The target is a bacterial B box-type domain-containing protein: MITVTKGRSCEICGKNAAVVICNGCGKALCRECRVFDIWGSGCGHGLPVVFCRKCDADPQINFWKVPE

The starting antibody Fv (each chain numbered sequentially; H: marks heavy-chain residues, L: light-chain residues, and target residues have no prefix): VH: QVQLVESGGGVVRPGRSLRLSCAASGFTSISYWMNWVRQAPGKGLEWVAYIRTLYNTLYYRDSVKGRFTISRDDSKNTLYLQMNSLRTEDTAVYYCARSELEDDEYDDEITVRIVWGLGTTVTVSS VL: DIVMTQSPLSLSVTPGEPASISCRSSQSLLFSNGVNWLDWYLQKPGHSPQLLIYLASNRDSGVPDRFSGSGSGTEYTLKISRVEAEDVGVYYCMQGKQIPNTFGQGTKLEIK

Backbone model:
Amino acid sequence: MITVTKGRSCEICGKNAAVVICNGCGKALCRECRVFDIWGSGCGHGLPVVFCRKCDADPQINFWKVPE
Amino acid sequence: QVQLVESGGGVVRPGRSLRLSCAASGFTSISYWMNWVRQAPGKGLEWVAYIRTLYNTLYYRDSVKGRFTISRDDSKNTLYLQMNSLRTEDTAVYYCARSELEDDEYDDEITVRIVWGLGTTVTVSS
Amino acid sequence: DIVMTQSPLSLSVTPGEPASISCRSSQSLLFSNGVNWLDWYLQKPGHSPQLLIYLASNRDSGVPDRFSGSGSGTEYTLKISRVEAEDVGVYYCMQGKQIPNTFGQGTKLEIK
């Protein structure tokens, strides 16, 4: 589930306003630092998620990214 | 308004090949999945294959693995299903389906949308 | 593969009356994050499938509130509180937990 935020600075870059909360680490993310994904398989509806680049790259956090 | 249009179906003999196309229009999301789902005459729905386009990761049901191949042409917003060594049990209407993030203009609501094409008919018979 | 079993396979309903369709999976569709990976589709005559209910209980955009989904684990139900003529078609449950995604056999709904 993606949590929207307002009134906070991005906790990755420090330069832009945050718009979402990382589903991995809980840091506030701006549009430049966020990575969206959909968890689930195939033609299922899926669950929208968002990560910082570090959490997105970590298979222990974004474990649907490379399911094979 | 978003649209998926399949084409390339036809009638062929067993062992022959067809290439299906799924042309997408009106979509703006870059984070999406594309699926092929088929329906044999008078039967239910059967998932065939999908691609996670952001990662270019491909998955196939076992009965088509090695015979069917997904490819794409991003300049035409078109997904392809190359079907080789066709069998009579591959006879079906083939749908493409797209799951994508539907983004509010201001990121206030982020949801998933599923869009299905109209289908294209493949008949494999002697 | 996860086998999806629907009941009944056919329904004949008087307009304005309720309808209920059951779906059972051979394995739990409940994932460790609390999500039940079960979707409901309607295929109207001559049309492609359309999503009705996703993740067991959520109505897709534009779906009338007379449609509701419930259940968890291995047993799920789609309910229509008051059937209308436009509800005619075949209803499918589908599991999205693992590949291959699998569908129930379909339940054909007709107006009596």

All structures and binding effects described here are computed, not measured.

What does L:N101P do, given that this CDR-L3 asparagine touches Gly42 and hydrogen-bonds to the backbone of Ser41 and Cys43?

Prediction: The change is expected to help and is kept. Proline gives up those bonds but rests against Cys43, while H:Tyr50 gains a bond to the Ser41 backbone. A compact, nonpolar ring may suit this loop.

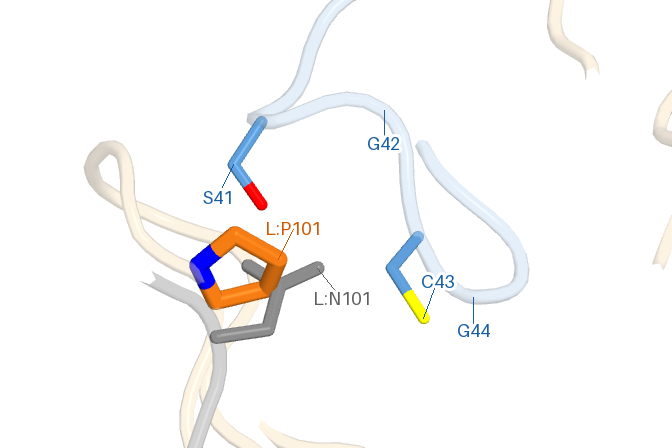
L:N101P beside Ser41 to Gly44, with the old side chain gray, the new one orange and target residues blue. The close-ups each come from a single predicted structure, whose polar contacts are dashed; the text goes by what most predictions agree on, which may be fewer bonds.

H:Asn35 bonds to the Gly42 backbone and, like L:Pro101, touches Cys43. How does H:N35S + L:P101E compare?

Prediction: This mutant is expected to hurt. Serine keeps the Gly42 bond and glutamate meets Ser41, but both lose Cys43. That loss, or an acid with no charged partner, could be responsible.

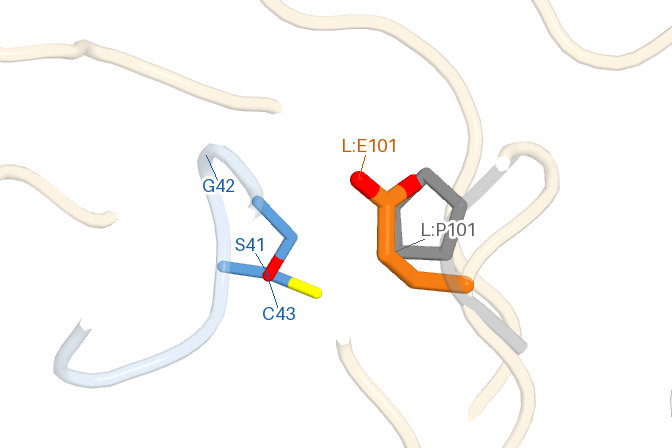
L:P101E with Ser41, Gly42 and Cys43.

In CDR-H2, H:Leu54 only grazes Phe36. What follows from H:L54R?

Prediction: Arginine is expected to help, and it is carried forward. It forms salt bridges with Asp37 and Asp56, although H:Arg52 loses its own to Asp37. A long, positive side chain probably serves this acidic patch better than leucine.

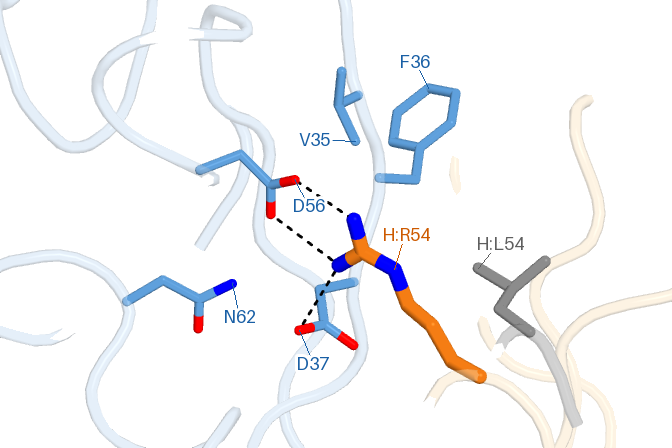
H:L54R near Phe36, Asp37 and Asp56.

What about H:Y55W + H:D108P + L:Y54W? H:Tyr55 bonds to Asp37 and Asn62 and touches Lys65, H:Asp108 pairs with Arg31, and L:Tyr54 lies against His45.

Prediction: Little difference is expected, so the best design so far stands. The polar links go, while H:Trp55 keeps Lys65, H:Pro108 meets Val4 and L:Trp54 adds Met1. These contacts and a restored bridge from H:Arg52 to Asp37 may offset the losses.

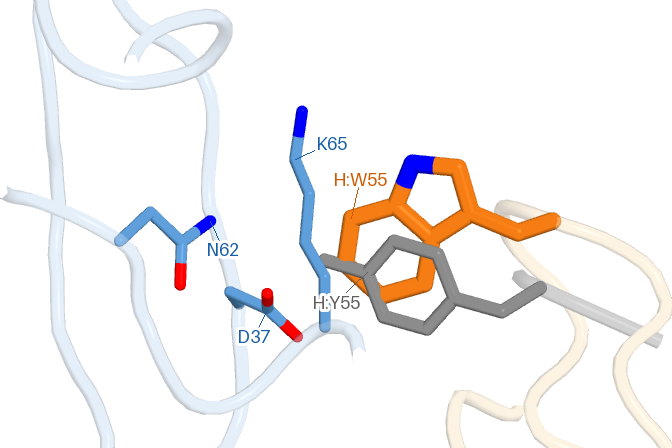
H:Y55W with Asp37, Asn62 and Lys65.

L:Gly96 in CDR-L3 bonds to Ser41 through its backbone. Does L:G96N matter?

Prediction: The change is expected to be neutral and is not kept. Asparagine adds hydrogen bonds to the backbone from Ser41 to Cys43, so the contacts alone do not explain the tie.

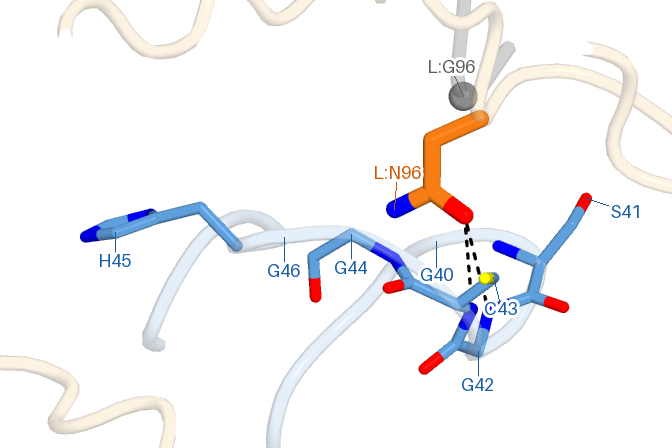
L:G96N along the loop from Gly40 to Gly46.

H:Ile114 in CDR-H3 contacts Gly44 and His45, while L:Ile99 in CDR-L3 scarcely reaches Ser41. How does H:I114N + L:I99D fare?

Prediction: Together they are expected to help, and both join the best design so far. Asparagine bonds to the Cys43 backbone, and aspartate forms a salt bridge with Lys65. Turning a nearly idle side chain into a charge partner is a plausible gain, but neither change is tested alone.

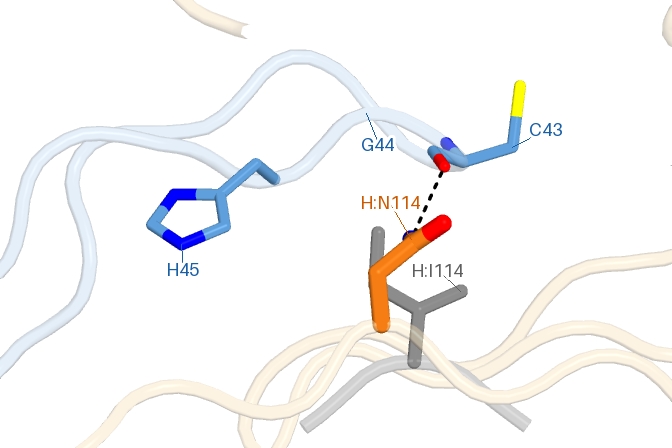
H:I114N beside Cys43, Gly44 and His45.

What is the effect of H:Y50E + H:V112Q + L:W37L? H:Tyr50 touches Gly42; H:Val112 sits among Ile38, His45 and Pro48; and L:Trp37 spans Trp39, Gly40, Gly46, Leu47 and Trp64.

Prediction: The combination is expected to hurt badly. The mutant cannot be placed reliably on the target, so its contacts are unknown. Shrinking the tryptophan while making the other sites more polar probably removes too much hydrophobic packing.

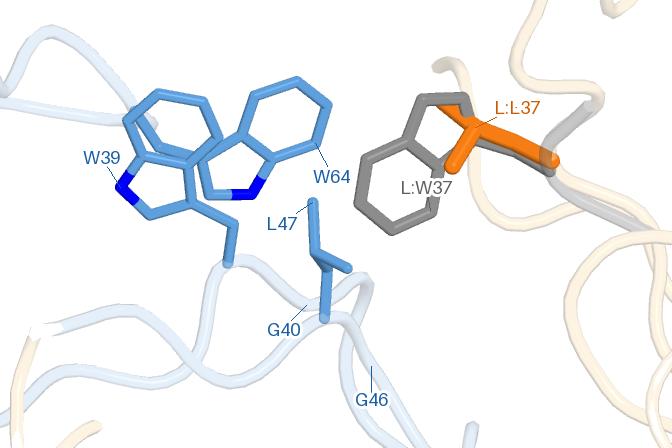
L:W37L laid onto the earlier design's pose, near Trp39, Leu47 and Trp64.

H:Tyr55 now lies against Val66 and Pro67, L:Trp37 covers the patch around Trp39, and L:Met94 touches Cys43. Where does H:Y55L + L:W37Q + L:M94H lead?

Prediction: These changes are expected to hurt. Leucine contacts Lys65 and Val66, and histidine stays on Cys43, but glutamine offers only a bond to the Trp39 backbone. Losing the broad aromatic face is a likely cause, though it is not isolated.

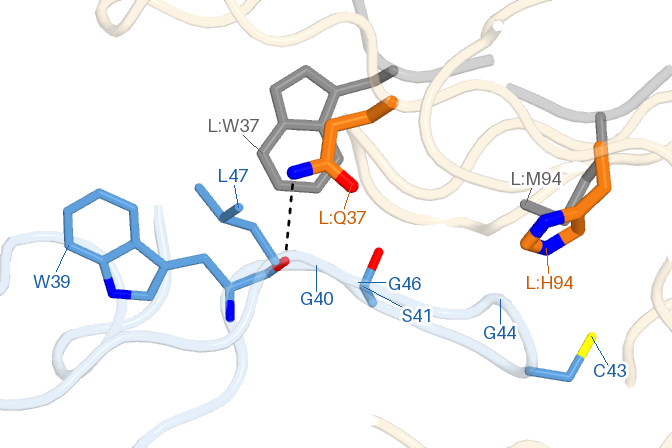
L:W37Q + L:M94H with Trp39, Cys43 and Leu47.

In CDR-H1, H:Trp33 bonds to the Ile38 backbone and contacts Ile38, Gly40, Gly42 and Lys65. What happens with H:W33Y?

Prediction: It is expected neither to help nor to hurt, and tryptophan stays. Tyrosine loses Lys65, keeps the rest and adds a bond to the Gly40 backbone. Either ring seems able to do the job.

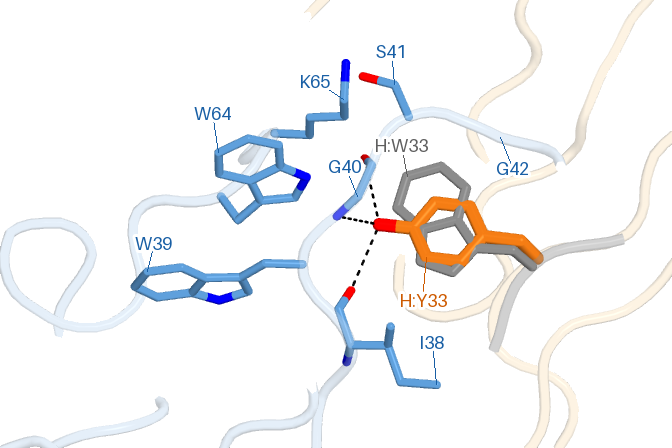
H:W33Y near Ile38, Gly40, Gly42 and Lys65.

And H:W33Y + H:R54N, which combines that swap beside Ile38 with a change to the arginine bridging Asp37 and Asp56?

Prediction: This pair is expected to hurt considerably. Asparagine makes just a hydrogen bond to Asp37, and tyrosine bonds to Gly40 but not Ile38. Since H:W33Y alone is neutral, the lost positive charge is the probable cause.

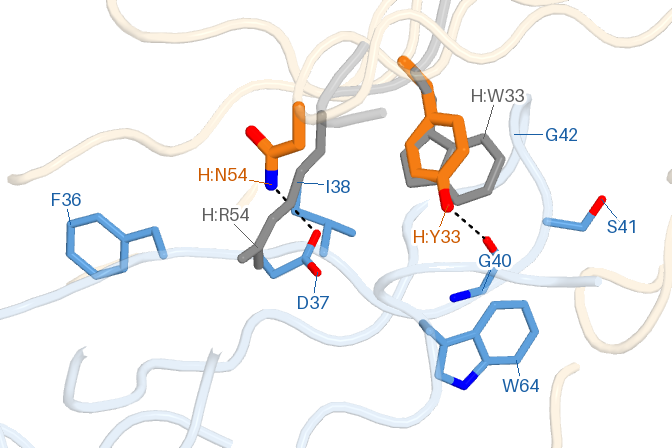
H:W33Y + H:R54N with Asp37, Ile38 and Gly40.

Within CDR-L3, L:Met94 contacts Cys43, L:Lys97 brushes Ser41 and Trp64, and L:Asp99 pairs with Lys65. What does L:M94N + L:K97M + L:D99Y do?

Prediction: The mutant is expected to hurt a great deal. All the new side chains make only glancing contact. Looser packing at Cys43 and the missing Lys65 salt bridge may both contribute.

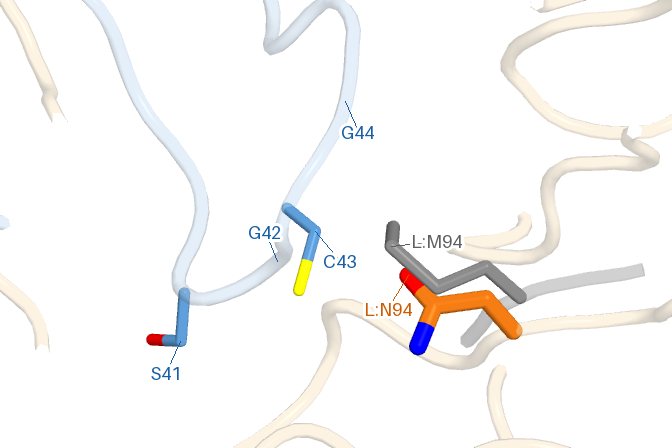
L:M94N beside Ser41 to Gly44.

How does H:W33Y + H:N114I + L:F31W compare? H:Trp33 lies over Ile38, Gly40 and Gly42, H:Asn114 bonds to the Cys43 backbone, and L:Phe31 in CDR-L1 meets Phe63 and Trp64.

Prediction: Expected to help, this mutant becomes the best design so far. Tyrosine bonds to the Ile38 and Gly40 backbone, isoleucine returns to His45, and the larger L:Trp31 also reaches Trp39. Wider aromatic contact may explain the gain, but the credit cannot be assigned to one change.

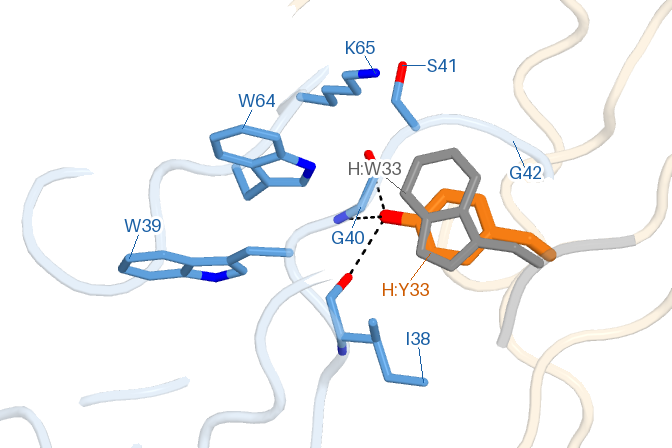
H:W33Y among Ile38, Trp39, Gly40 and Gly42.

In CDR-H3, H:Leu101 rests on Phe36 and Ile38, and H:Ile110 on Ile2 and Phe36. What comes of H:L101D + H:I110E?

Prediction: The acids are expected to hurt severely. Aspartate has no lasting contact with the target, while glutamate lies against Ile2, Phe36 and Pro48. This nonpolar surface probably cannot repay the cost of stripping water from a charge.

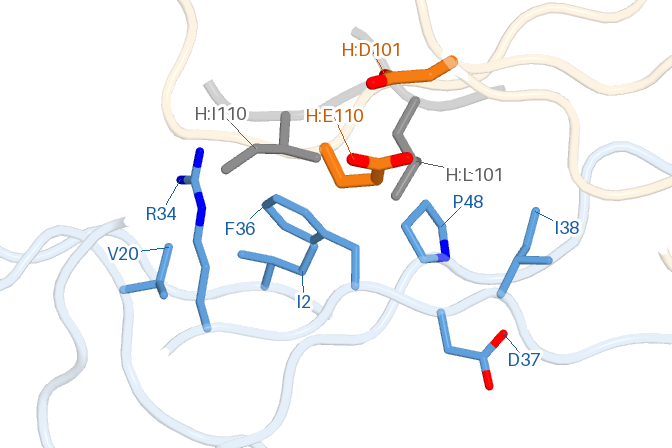
H:L101D + H:I110E with Ile2, Phe36, Ile38 and Pro48.

L:Met94 sits against Cys43 and Gly44. How does L:M94Y fare?

Prediction: Tyrosine is expected to hurt, although it keeps those contacts and bonds to the backbone of Ser41, Cys43 and Gly44. H:Tyr33 loses Ile38 and H:Val37 loses Cys43, suggesting that the rigid ring disturbs the loop's fit between the chains.

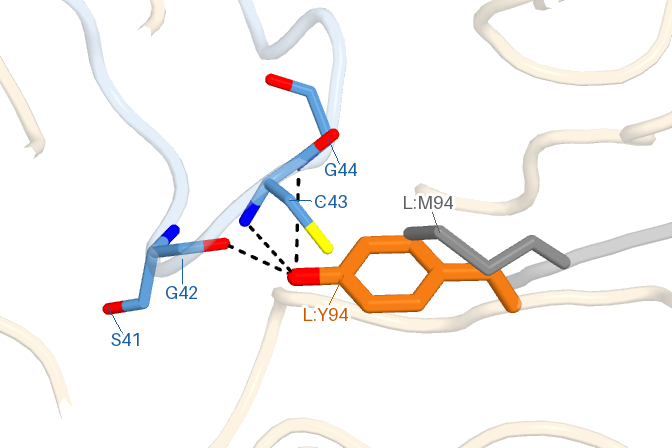
L:M94Y next to Ser41 to Gly44.

H:Tyr32 in CDR-H1 touches Phe36, Asp37 and Ile38. What is the effect of H:Y32M?

Prediction: The change is expected to hurt. Methionine retains Asp37 and Ile38 but not Phe36, so contact between the aromatic rings may matter.

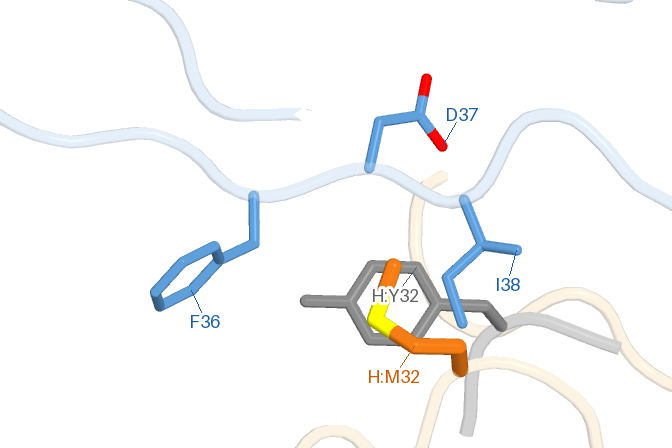
H:Y32M with Phe36, Asp37 and Ile38.

The best design overall carries H:W33Y + H:L54R + L:F31W + L:I99D + L:N101P and is predicted to bind far better than the start: VH: QVQLVESGGGVVRPGRSLRLSCAASGFTSISYYMNWVRQAPGKGLEWVAYIRTRYNTLYYRDSVKGRFTISRDDSKNTLYLQMNSLRTEDTAVYYCARSELEDDEYDDEITVRIVWGLGTTVTVSS VL: DIVMTQSPLSLSVTPGEPASISCRSSQSLLWSNGVNWLDWYLQKPGHSPQLLIYLASNRDSGVPDRFSGSGSGTEYTLKISRVEAEDVGVYYCMQGKQDPPTFGQGTKLEIK

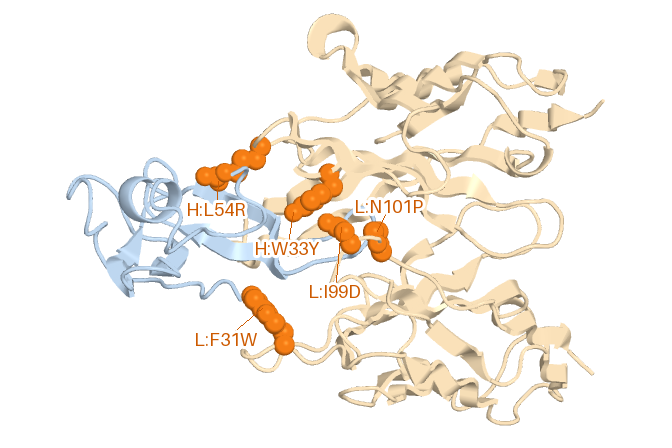
The final complex, with the target pale blue, the binder pale orange and side chains that differ from the start as orange spheres.

The predictions favor aromatic and aliphatic side chains over the target's hydrophobic patches. H:Tyr32, H:Leu101, H:Ile110, H:Val112 and a ring at H:33 cover the surface around Phe36 and Ile38, while tryptophans at L:31 and L:37 meet Trp39 and Trp64. Charges are favored where they have partners: arginine at H:54 for Asp37 and Asp56 and, less certainly, aspartate at L:99 for Lys65.

Around the Cys43 loop, the predictions prefer methionine at L:94 and proline at L:101, and they tolerate isoleucine or asparagine at H:114. They argue against acids on nonpolar surfaces, smaller replacements for L:Trp37 and bulky rings at L:94. Extra hydrogen bonds to this loop do not by themselves improve predicted binding.